# Nanobody variants against a polymerase nucleotidyl transferase domain-containing protein from Oceanospirillaceae

Target sequence: MTEDRLMLTLIEHNRSRIIDACQQFQVQRLSLFGSAATDQFNEQASDIDLLVEFNAQLKPTEYSACYFGLLSHLEVLLDRDIDLLTRSSLKNPYLKASIESTQQVLFDAA

Starting nanobody, numbered sequentially: QVQLQESGGGLVQPGGSLRLSCAASGTIVSRYAMGWYRQAPGKERELVASIRRRGNTEYAESVEGRFTISRDNVKNTLYLQMNSLKPEDTAMYYCRDYFSDSWGQGTQVTVSS

All structures and outcomes below are computed predictions, and real binding may differ.

## 1. R53N and Y98F

With R53N in CDR2 and Y98F in CDR3, predicted affinity fell relative to the starting design, the first parent. R53 had lain against target E75, hydrogen-bonded to its backbone and formed a salt bridge with target D81, while Y98 had covered target A65 and F68. The variant could not be placed reliably on the target. Losing a positive charge beside acidic residues was a plausible cause, but the edits were not separated.

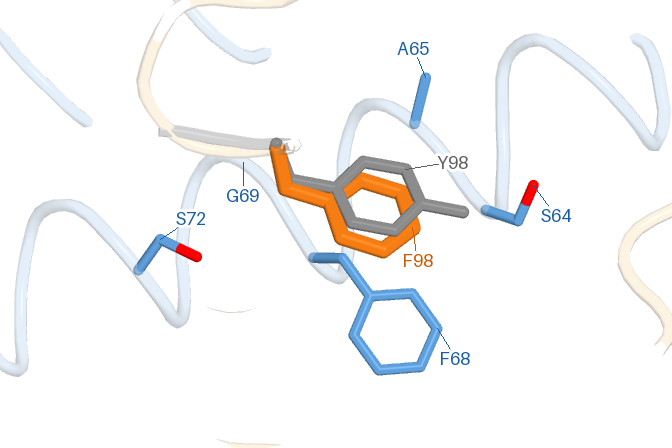
Y98F near target A65 and F68, with the old side chain in gray, the new one in orange and target residues in blue. In every panel, a dashed line is a polar contact in that particular model; the text counts only contacts that most of the models share.

## 2. S50V

The CDR2 edit S50V was computed to be favorable and was carried forward. Both serine and valine touched target F68, and binder R52 lost its contact with target L71. A nonpolar side chain probably suited the phenyl ring better than a hydroxyl did.

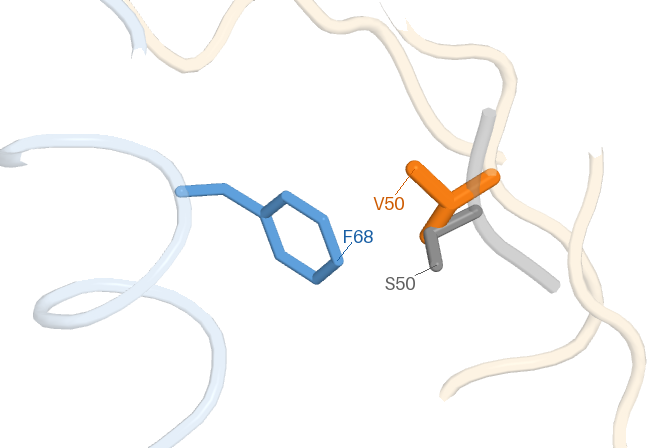
S50V beside target F68.

## 3. Y98F and F99Y

Pairing Y98F with F99Y in CDR3 raised predicted affinity, and this variant became the parent. Residue 98 still rested on target A65 and F68. Residue 99 still lay across target S72, H73 and V76, with a backbone hydrogen bond to H73. Elsewhere, binder E44 reached target T61 and binder R54 formed a salt bridge with target D81, while binder Y32 and R52 lost touch with target S72 and F68, respectively. Neither edit could be credited alone, although the tolerance of F98 here pointed to R53N as the likelier liability in variant 1.

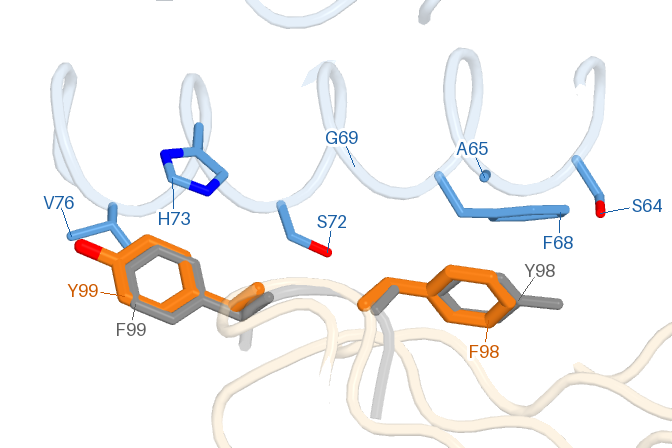
Y98F and F99Y with target A65, F68, S72, H73 and V76.

## 4. A33V

Predicted affinity rose again with A33V in CDR1, which was retained. Alanine had packed against target F68 alone. Valine also reached target L71 and S72 and preserved the backbone hydrogen bond to S72, so its small branched side chain probably filled spare room against the helix. Binder R52 regained contact with target L71 and a hydrogen bond to the I82 backbone, and formed a salt bridge with E75. The bridge from binder R54 to target D81 disappeared.

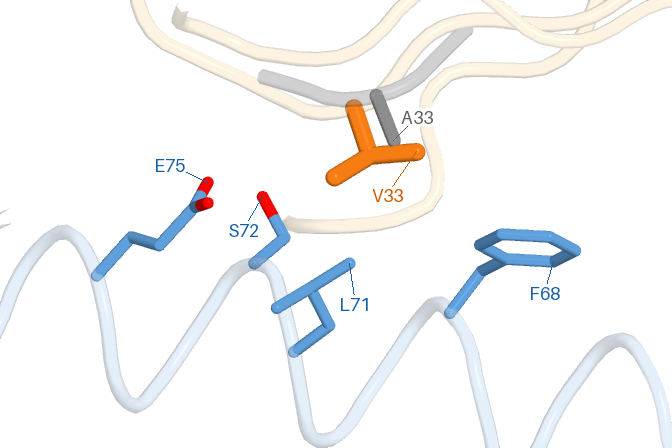
A33V among target F68, L71, S72 and E75.

## 5. R54K

R54K in CDR2 left predicted affinity essentially unchanged, and the parent was kept. Arginine had formed salt bridges with target D47 and D83 while lying against D81. Lysine gave up only the D83 bridge, suggesting that either cation could serve this acidic patch.

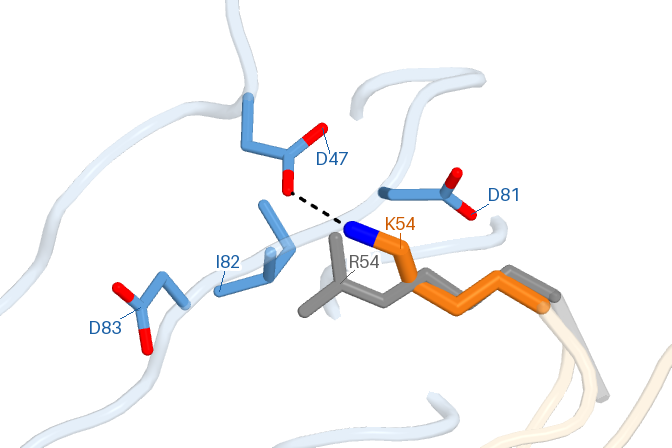
R54K near target D47, D81 and D83.

## 6. R52K and R54K

Combining R52K with R54K was computed to be about neutral, so neither was adopted. K52 remained against target L71 but lacked arginine's salt bridge to target E75 and hydrogen bond to the I82 backbone. K54 behaved as in variant 5. The lost polar contacts apparently contributed little while both positions stayed long and positively charged.

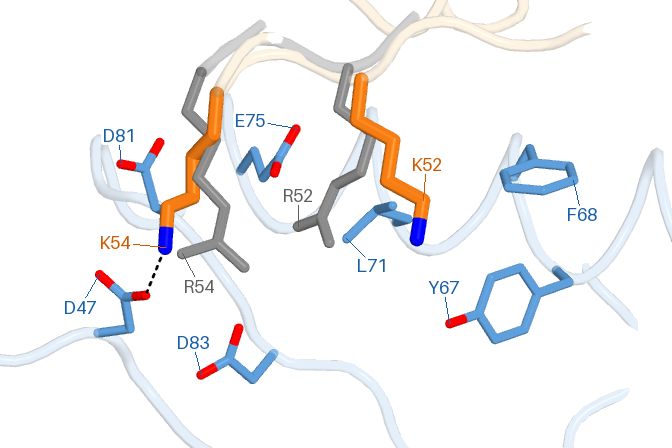
R52K and R54K with target D47, L71, E75, D81 and D83.

## 7. E58L and R96P

E58L in CDR2 together with R96P in CDR3 caused a large fall in predicted affinity. Binder E58 had packed against target F68, which leucine only grazed despite being more hydrophobic. R96 had touched target A65, whereas proline made no consistent contact. Binder R53 also left target R80, and R54 gained a salt bridge to target D81. Proline may have distorted the base of CDR3, but its effect could not be separated from that of leucine.

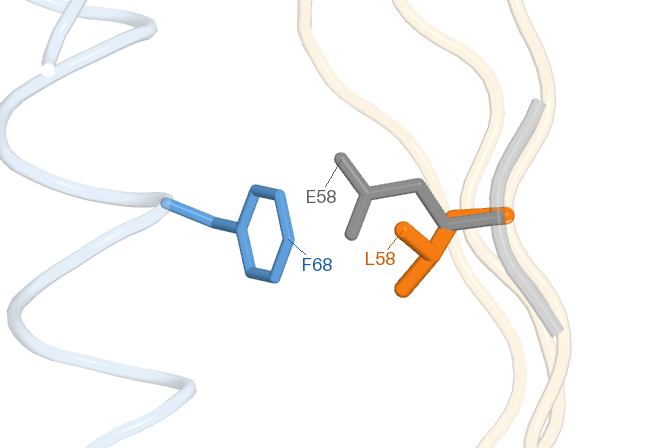
E58L beside target F68.

## 8. V33Y and Y99N

The combination of V33Y and Y99N was computed to be strongly unfavorable. In the parent, V33 and Y99 together covered the target helix from F68 to V76, but the variant yielded no dependable binding geometry. Tyrosine may have been too bulky at 33, asparagine too small and polar at 99, or both.

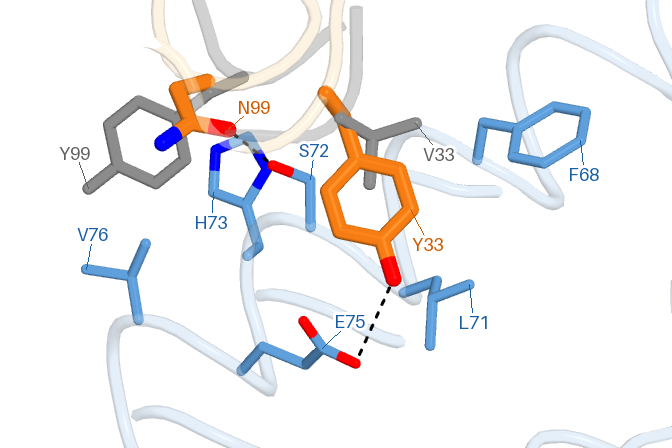
V33Y and Y99N with target F68, L71, S72, H73, E75 and V76.

## 9. Y99Q

Y99Q lowered predicted affinity. Glutamine retained the packing and backbone hydrogen bond with target H73, but hydrogen-bonded to target S72 instead of packing on it and no longer reached V76. Binder R53 lost its packing on target E75, while R54 bridged to target D81. The new polar contacts seemed a poor exchange for the broad surface of a ring.

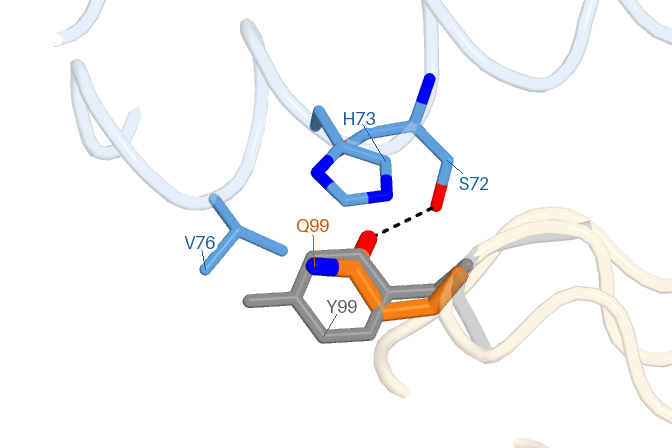
Y99Q beside target S72, H73 and V76.

## 10. Y99T

Predicted affinity dropped sharply with Y99T. Threonine made a hydrogen bond to target S72 and kept the backbone bond to H73, but none of tyrosine's packing survived. Neighboring binder F98 also lost contact with target A65. The short side chain probably left this stretch of helix uncovered.

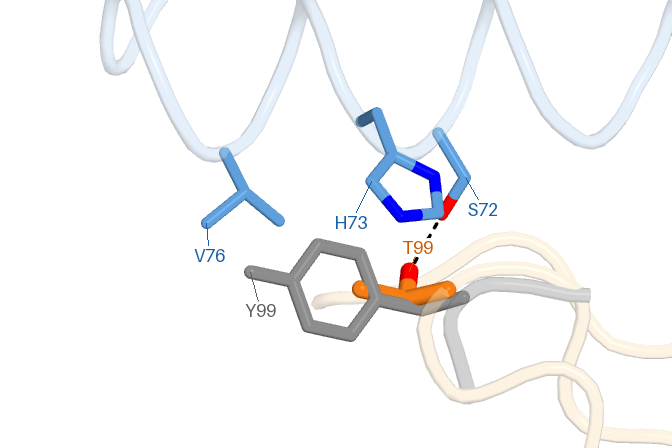
Y99T with target S72, H73 and V76.

## 11. F98M

F98M was computed to be unfavorable. Phenylalanine had spanned target A65 and F68, whereas methionine touched only F68, and a salt bridge gained between binder R54 and target D81 did not compensate. Hydrophobicity alone seemed insufficient here, with a flat, rigid ring fitting better than a flexible chain.

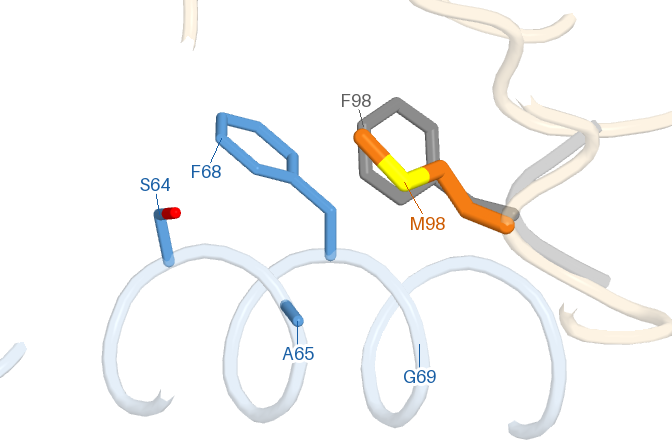
F98M near target A65 and F68.

## 12. V50A and R54K

V50A combined with R54K made no appreciable difference to predicted affinity, and the parent stayed in place. Alanine still touched target F68. This time K54 kept the salt bridges to both target D47 and D83, as well as the packing on D81, although binder R53 lost a hydrogen bond to the target R80 backbone. Since R54K alone had been neutral, the benefit of S50V probably owed more to removing the hydroxyl than to adding bulk.

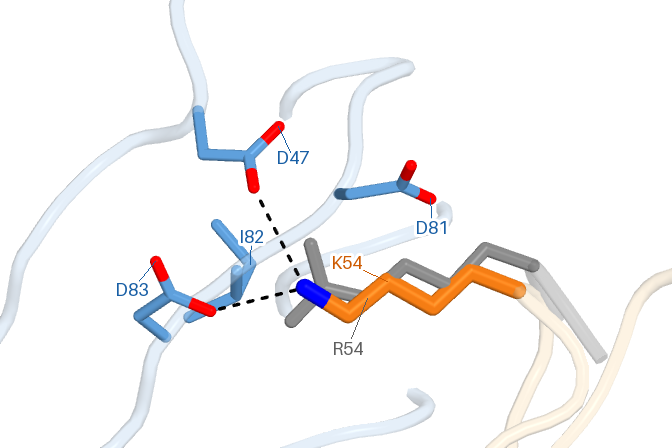
R54K with target D47, D81, I82 and D83.

## 13. V33H

With V33H, predicted affinity fell. Histidine still contacted target F68, L71 and S72 and added a hydrogen bond to E75, but the backbone bond to S72 was lost. Binder L47 lost contact with target F68, and binder R52 with target L71 and E75, while R53 and R54 gained salt bridges to target E75 and D81, respectively. The larger, polar ring seemed to displace its neighbors, consistent with the crowding suspected for tyrosine in variant 8.

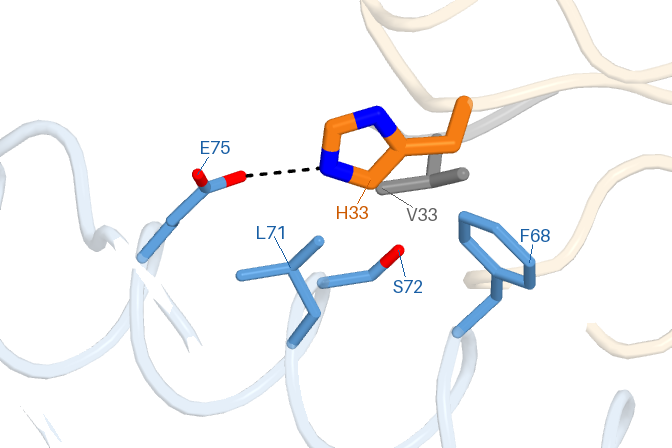
V33H among target F68, L71, S72 and E75.

## 14. Y99F

The reversion Y99F was computed to be roughly neutral and was not adopted. Phenylalanine reproduced tyrosine's packing on target S72, H73 and V76 and its backbone hydrogen bond to H73. The hydroxyl therefore appeared dispensable. This suggested that Y98F had supplied the gain in variant 3, although that comparison preceded A33V.

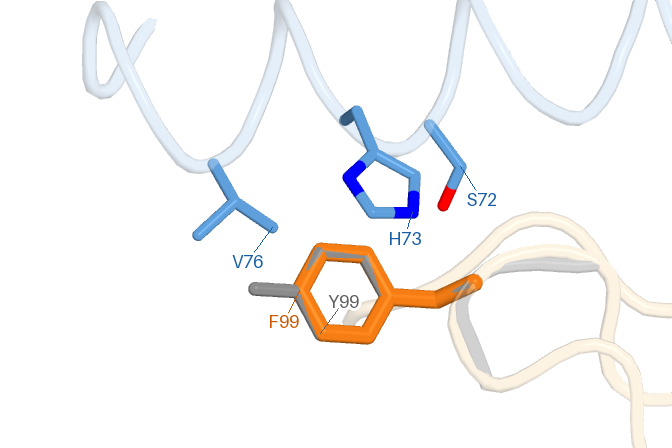
Y99F against target S72, H73 and V76.

## 15. Y99L

Y99L brought a decline in predicted affinity. Leucine touched the same target residues as tyrosine, S72, H73 and V76, and kept the backbone bond to H73, so its own contacts did not explain the result. Binder V33, however, lost its backbone hydrogen bond to target S72. An aromatic ring may seat the binder on the helix better than an aliphatic group does.

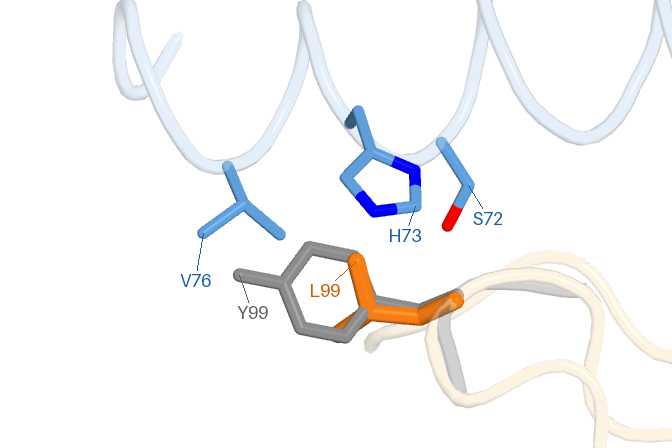
Y99L next to target S72, H73 and V76.

## 16. Y99E

Y99E was computed to be highly unfavorable. Glutamate lost all of tyrosine's packing and made only a hydrogen bond to the backbone of target H73. Binder R53 left target R80, and R54 bridged to target D81. Lost coverage of the helix was the likely cause, as with threonine, perhaps compounded by adding negative charge near an acidic surface.

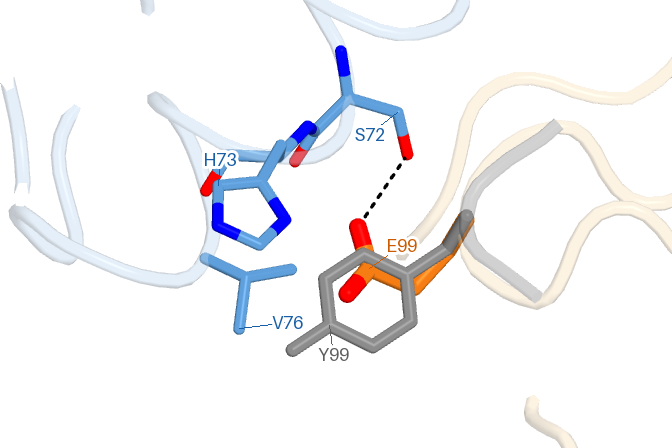
Y99E near target S72, H73 and V76.

## Final design and the target's preferences

The best design overall was variant 4, carrying A33V, S50V, Y98F and F99Y. Its interface was modelled with confidence, and its predicted affinity was far above that of the starting nanobody.

Final sequence: QVQLQESGGGLVQPGGSLRLSCAASGTIVSRYVMGWYRQAPGKERELVAVIRRRGNTEYAESVEGRFTISRDNVKNTLYLQMNSLKPEDTAMYYCRDFYSDSWGQGTQVTVSS

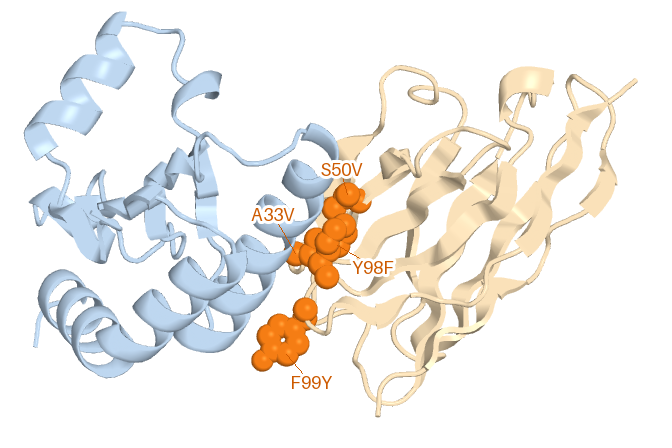
The final complex, with the target in pale blue, the binder in pale orange and side chains that differ from the start as orange spheres.

The predictions favored close, largely nonpolar packing along the target helix from A65 to V76. Target F68 was the hub, contacted by binder V33, L47, V50, E58 and F98. Binder position 33 did best with compact valine, and position 50 accepted either valine or alanine. Position 98 favored phenylalanine over methionine. Position 99 favored an aromatic ring, tyrosine or phenylalanine, across target S72, H73 and V76, with binder Y32 also covering V76.

Beside this surface, binder R52, R53 and R54 supplied positive charge to target E75, D79, D81, D47 and D83. Lysine was tolerated at 52 and 54, whereas the only replacement of R53, made alongside another edit, lowered predicted affinity.

The predictions argued against bulky rings at 33, against aliphatic and especially short polar or acidic side chains at 99, and against combining E58L with R96P. Extra hydrogen bonds and salt bridges did not make up for lost packing on the helix.